Student: The target is an IstB-like ATP-binding domain-containing protein from Bacillaceae, with this sequence: MKQVIDTYCESLKLSTIQSEWRTLTKEASKDNTPYHAFLEKLLEMENQARIERSRQTLLKLARLPFRKTLDTFMTLSIFF

The starting design is an antibody Fv: VH: QVQLQQSGAELARPGASVKLSCKASGYTFTKYQMNWVKQRTGQGLEWIGEINTQSGNAYYNEKFKGKATLTADKSSSTAYMQLSSLTSEDSAVYFCTRGWSSTSSDADYLAYWGQGTLVTVSA VL: QAVVTQESALTTSPGETVTLTCRSSTGAVTEDNDPNWVQEKPDHLFTGLIGGTSNRLPGVPARFSGSLIGDKAALTITGAQTEDEAIYFCALDTDPDTVFGGGTKLTVL

How does it sit?

Tutor: The structures and binding effects here are all computed predictions, not laboratory measurements. Numbering is sequential along each chain. H: marks the heavy chain, L: the light chain, and unprefixed residues are the target's.

The site is mostly helical. CDR-H2 hydrogen-bonds to S19 and E20 and lies against K26, E27 and K30. CDR-H3 reaches E10, Q18, S19 and R22, while acidic light-chain residues surround K2.

Student: The first candidate swaps N to D at position H:52, W to T at H:100 and D to G at L:93. H:N52 hydrogen-bonds to S19 and E20, H:W100 rests against R22, and L:D93 forms a salt bridge with K2. Is this expected to enhance or reduce affinity?

Tutor: It is expected to reduce it greatly, and no reliable placement emerges. An acid beside E20, a lost ring and a lost charge pair could each hurt, but their effects can't be separated.

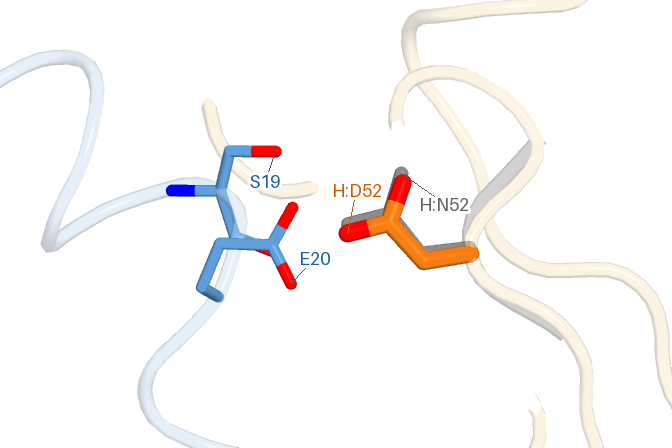
N to D at H:52 is overlaid on the earlier pose near S19 and E20, with the old side chain gray, the new one orange and target residues blue. These views use one predicted model apiece and draw its polar contacts as dashes; the description keeps to bonds found in a majority of the models.

Student: In CDR-H3, H:S101 grazes R22, and H:S102 nestles against S19 with a backbone-to-backbone hydrogen bond. Do S to L at position H:101 and S to D at H:102 impair binding?

Tutor: Yes, predicted binding is severely impaired, and the pose is uncertain. This close approach may leave little room for extra bulk or charge.

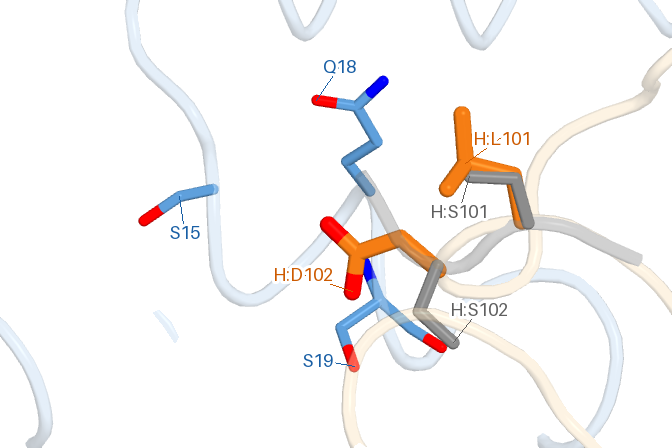
S to L at H:101 and S to D at H:102 are overlaid on the earlier pose near S15, Q18 and S19.

Student: H:S105 bonds to E10 through its backbone. Would S to A at position H:105 be a gain or a loss?

Tutor: A predicted gain, so we keep it. Alanine preserves that bond and sits against D6. The hydroxyl seems unnecessary, and a small nonpolar group may settle more easily against the helix.

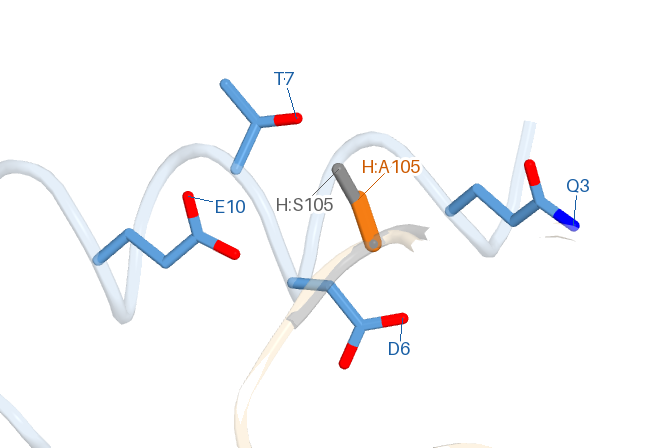
S to A at H:105 is shown with Q3, D6, T7 and E10.

Student: H:N57, in CDR-H2, hydrogen-bonds to E20. Does N to R at position H:57 favour or disfavour binding?

Tutor: It favours predicted binding and joins the best design so far. Arginine forms a salt bridge with E20 and lies along T23 and L24. That combination of charge and reach probably outweighs having the positive K41 nearby.

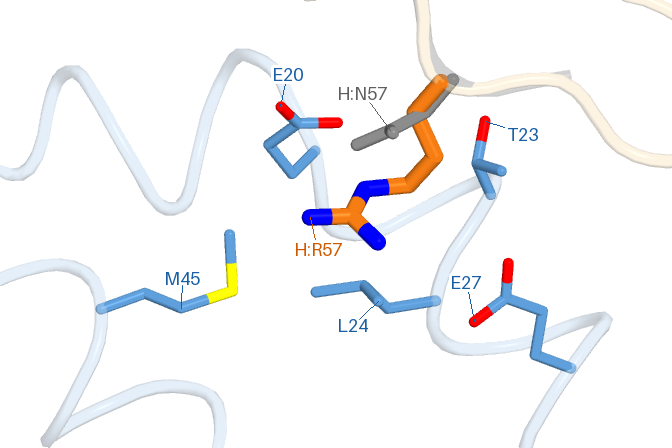
N to R at H:57 is shown with E20, T23, L24, E27 and M45.

Student: Take that arginine on E20, and the alanine whose backbone holds E10. Is a candidate with R to K at position H:57 and A to L at H:105 worth pursuing?

Tutor: No, it is predicted to bind far worse, with no dependable pose. Lysine keeps the charge but lacks arginine's broad hydrogen-bonding tip, and leucine may crowd the helix. Either could be responsible.

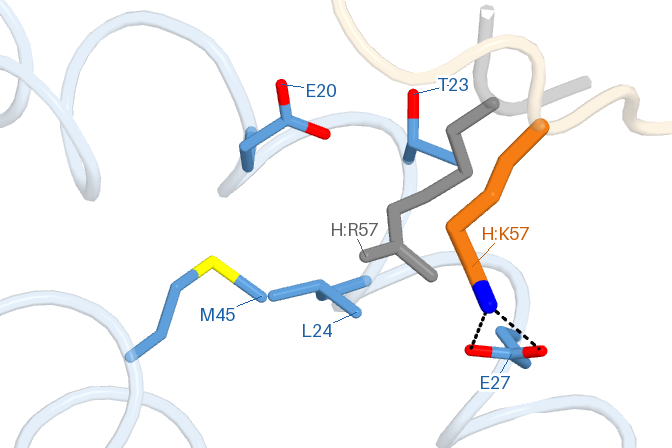
R to K at H:57 is shown with E20, T23, L24, E27 and M45.

Student: H:S55 also hydrogen-bonds to E20. Would S to R at position H:55 improve on the best design so far?

Tutor: No, it is a predicted setback. The new arginine presses against E20 and forms a salt bridge, but H:N52 loses its bond to E20 and H:R57 leaves L24. A second large cation seems to disturb neighbours that already serve this glutamate.

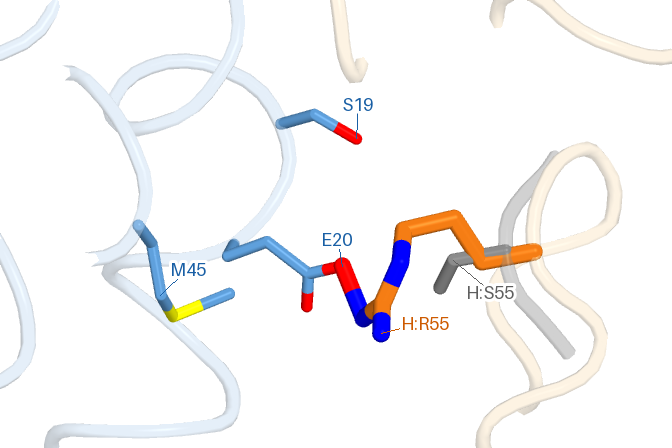
S to R at H:55 is shown with S19, E20 and M45.

Student: Next come T to N at position H:103, A to H at H:105 and D to K at L:32. The old residues make backbone hydrogen bonds to Q18, E10 and K2, respectively. Should affinity rise or fall?

Tutor: It is expected to fall sharply. Each replacement only brushes its former partner. H:S102 trades its backbone bond with S19 for one to Q18, and fresh contacts with D6 and K30 don't compensate. Bulk at H:105 or a positive charge near K2 might unseat the loops, though no swap is isolated.

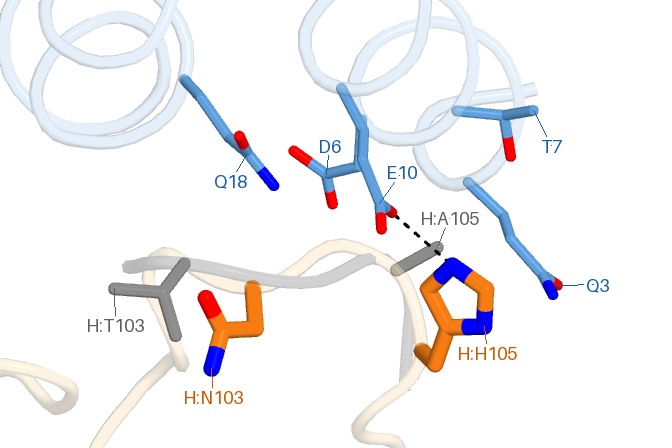
A to H at H:105 and T to N at H:103 are shown with Q3, D6, T7, E10 and Q18.

Student: H:A107 has no consistent target contact, and L:D34 in CDR-L1 pairs with K2. Do A to Y at position H:107 and D to E at L:34 harm binding?

Tutor: No, predicted binding improves, and both carry forward. Tyrosine rests on Q3, while glutamate lies against K2 and forms salt bridges with both K2 and R22. Extra reach plausibly helps at either position, but the credit belongs to the pair.

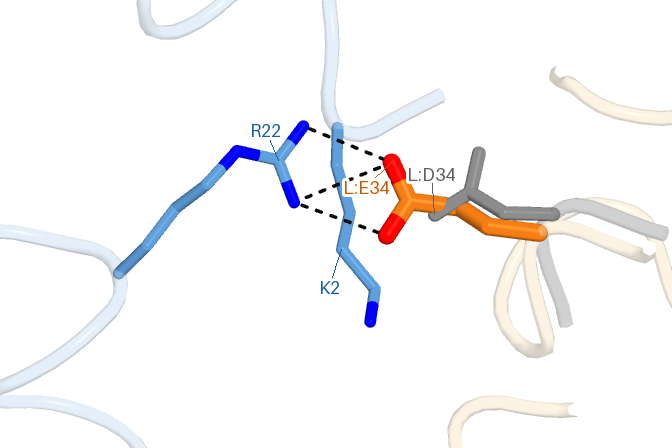
D to E at L:34 is shown with K2 and R22.

Student: L:T98, in CDR-L3, makes no lasting contact with the target. Would T to W at position L:98 be a gain or a loss?

Tutor: A large predicted loss. Tryptophan only skims K26. L:D93 and L:P96 gain bonds to K26, and H:Y107 reaches M1, but the salt bridges from H:E50 to K26 and L:E34 to K2 disappear, as does the backbone bond between H:S102 and S19. The bulky ring probably shifts the whole fit.

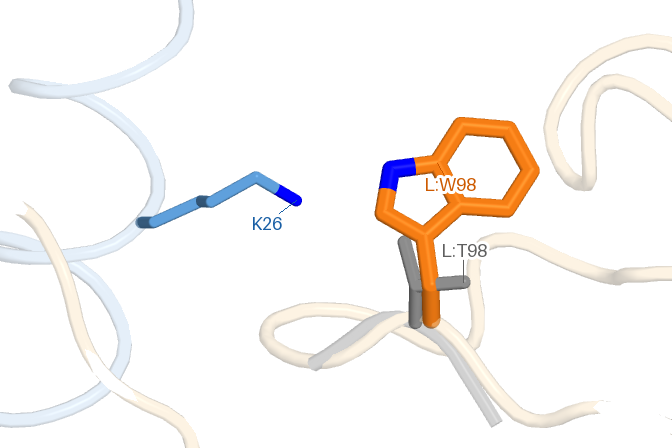
T to W at L:98 is shown with K26.

Student: Consider W to S at position H:100, A to S at H:105 and N to Q at L:33. The tryptophan leans on R22, the alanine's backbone holds E10, and the asparagine has no stable target contact. Does this favour binding?

Tutor: It strongly disfavours it in the prediction. H:S100 still touches R22, H:S105 meets D6 and E10, and L:Q33 stays unengaged. Elsewhere, L:E34 loses its salt bridge to K2 and L:D95 its bond to S29. Removing the ring may weaken support for the loops, but the candidate also undoes the helpful alanine swap.

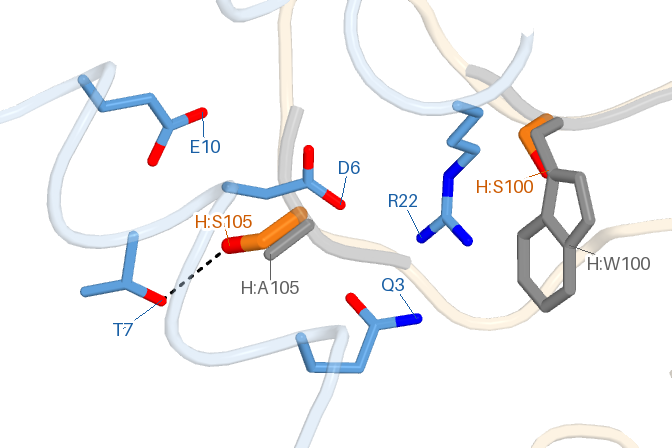
A to S at H:105 and W to S at H:100 are shown with Q3, D6, T7, E10 and R22.

Student: H:R57 spans E20, T23 and L24, H:W100 touches R22, and L:E34 bridges K2 and R22. Is it worth pursuing R to N at position H:57, W to Y at H:100 and E to D at L:34?

Tutor: No, predicted binding is much weaker. Tyrosine stays against R22, but asparagine offers only a hydrogen bond to E20, aspartate merely grazes Q3, and L:D95 lets go of S29. The lost salt bridges are a likelier cause than the tyrosine, which isn't tested alone.

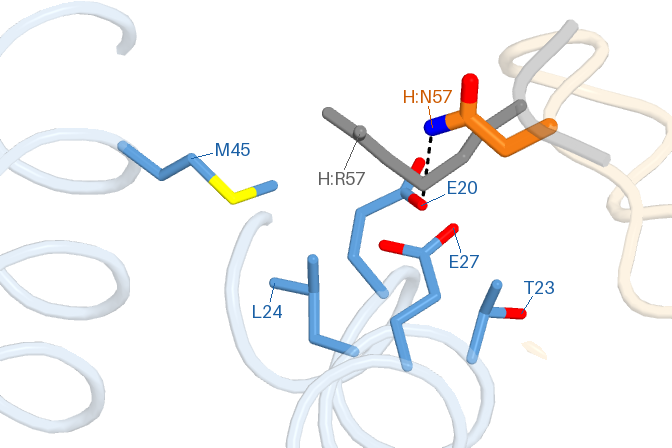
R to N at H:57 is shown with E20, T23, L24, E27 and M45.

Student: H:A58 lightly touches T23 and E27, H:W100 lies on R22, and L:D95 hydrogen-bonds to S29. Would A to H at position H:58, W to H at H:100 and D to E at L:95 improve on the best design so far?

Tutor: Yes, a predicted improvement, and all three stay. H:H58 remains peripheral, H:H100 both rests on R22 and hydrogen-bonds to it, and L:E95 forms a salt bridge with K2. H:R57, H:A105 and H:Y107 also settle against E20, Q3 and M1, respectively. A polar ring and a longer acid may suit these basic residues, although their shares are unknown.

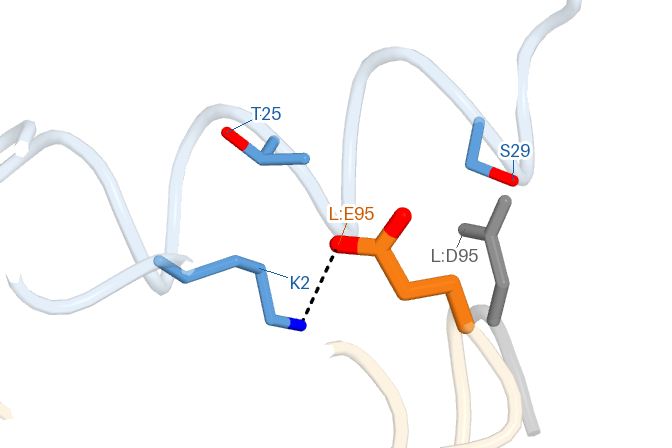
D to E at L:95 is shown with K2, T25 and S29.

Student: Now H:H100 holds R22, H:S104 brushes D6, E10 and Q18, and H:Y107 covers M1 and Q3. What is expected of affinity with H to D at position H:100, S to N at H:104 and Y to N at H:107?

Tutor: A large predicted reduction. Aspartate forms a salt bridge with R22 and H:N104 meets D6, but H:N107 hardly reaches Q3. H:A105 and H:D106 lose their hold on Q3, and H:S102 its backbone bond with S19. The new charge pair apparently can't make up for a loosened CDR-H3.

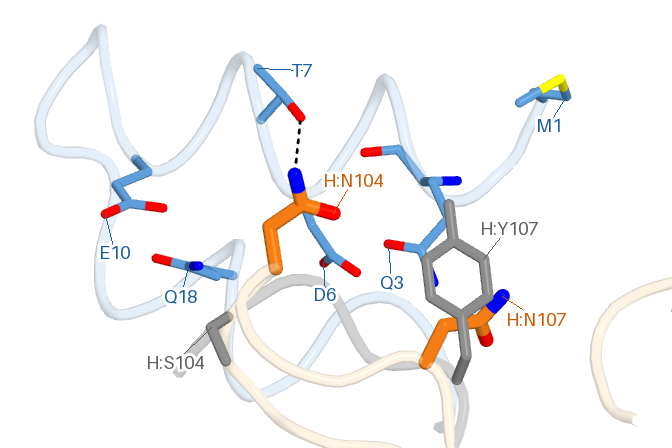
S to N at H:104 and Y to N at H:107 are shown with M1, Q3, D6, T7, E10 and Q18.

Student: L:D32 hydrogen-bonds to the backbone of M1 and, through its own backbone, to K2. Does D to E at position L:32 impair binding?

Tutor: No, predicted binding is about the same, so aspartate stays. The K2 bond survives, and although the M1 bond goes, L:E31 now touches M1, perhaps evening things out.

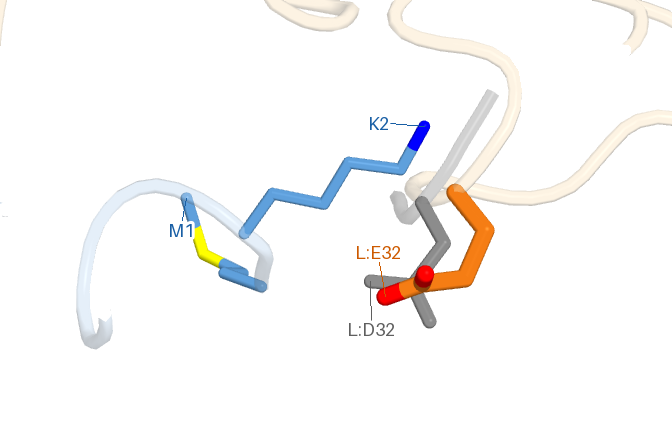
D to E at L:32 is shown with M1 and K2.

Student: H:S104 has only faint contact with D6, E10 and Q18. Would S to T at position H:104 be a gain or a loss?

Tutor: Neither, by the prediction, and serine remains. Threonine hydrogen-bonds to E10, but an exposed bond may be worth little more than the bonds to water it replaces.

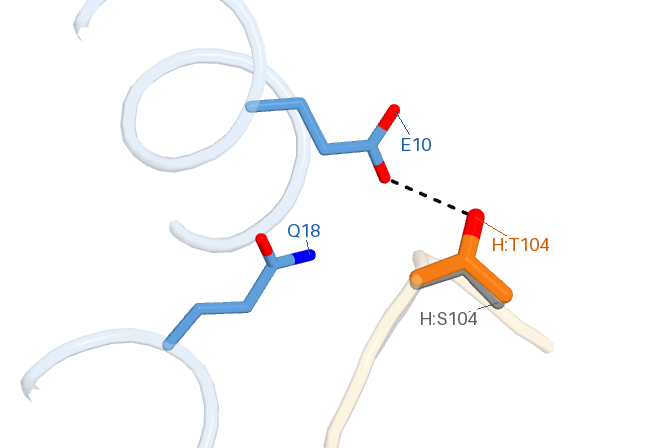
S to T at H:104 is shown with E10 and Q18.

Student: Back at L:D32, with its bonds to M1 and K2, does D to G at position L:32 favour or disfavour binding?

Tutor: It is predicted to do neither, so the design is unchanged. Glycine keeps the backbone bond to K2. L:E34 loses its salt bridge there, while L:E95 gains a backbone bond to S29. The main chain seems to matter more than the side chain at L:32.

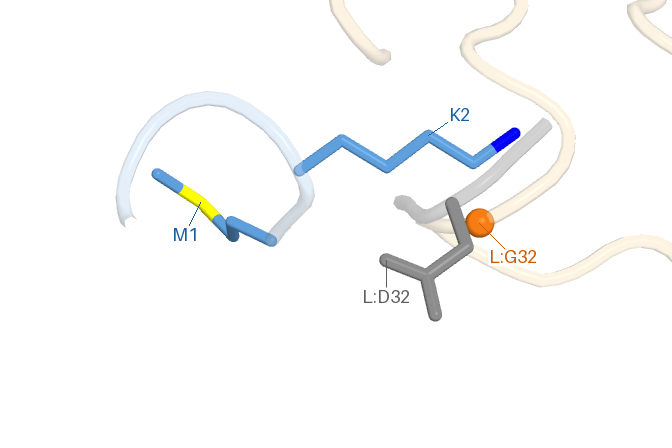
D to G at L:32 is shown with M1 and K2.

Student: Which design comes out best overall?

Tutor: The one carrying H:R57, H:H58, H:H100, H:A105, H:Y107, L:E34 and L:E95. It has a confidently modelled interface and far better predicted binding than the start.

Its sequence is: VH: QVQLQQSGAELARPGASVKLSCKASGYTFTKYQMNWVKQRTGQGLEWIGEINTQSGRHYYNEKFKGKATLTADKSSSTAYMQLSSLTSEDSAVYFCTRGHSSTSADYDYLAYWGQGTLVTVSA VL: QAVVTQESALTTSPGETVTLTCRSSTGAVTEDNEPNWVQEKPDHLFTGLIGGTSNRLPGVPARFSGSLIGDKAALTITGAQTEDEAIYFCALDTEPDTVFGGGTKLTVL

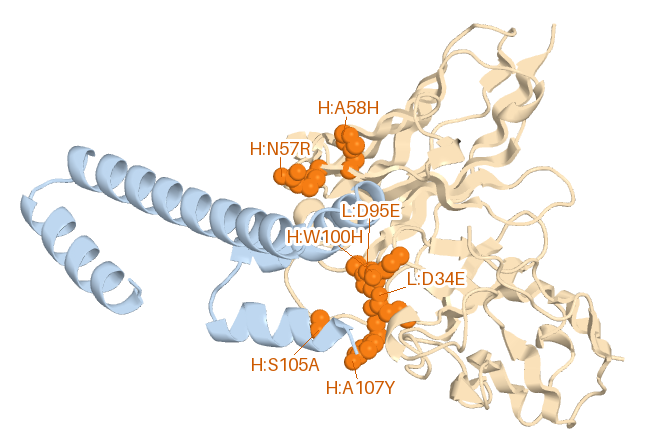
The final complex shows the target in pale blue, the binder in pale orange and side chains that differ from the start as orange spheres.

Student: So what does this target want from a binder?

Tutor: The predictions favour arginine at H:57, pairing with E20 and covering T23 and L24, beside the small polar H:N52 and H:S55. They favour a close-fitting CDR-H3, with serine at H:102 against S19 and alanine at H:105 near D6 and E10. H:Q33 holds T23, while H:E50, H:Y59, H:E62 and L:P96 cover the stretch from K26 to K30.

With less certainty, since these swaps come in groups, they favour histidine at H:100 against R22, tyrosine at H:107 over M1 and Q3, and glutamates at L:34 and L:95 joining L:D93 around K2. L:32 tolerates glutamate or glycine, and H:104 tolerates threonine.

They argue against a second arginine at H:55 and tryptophan at L:98 and, more tentatively, against bulk at H:105 or positive charge near K2. A new salt bridge is no guarantee of better predicted binding when it comes at the cost of neighbouring contacts.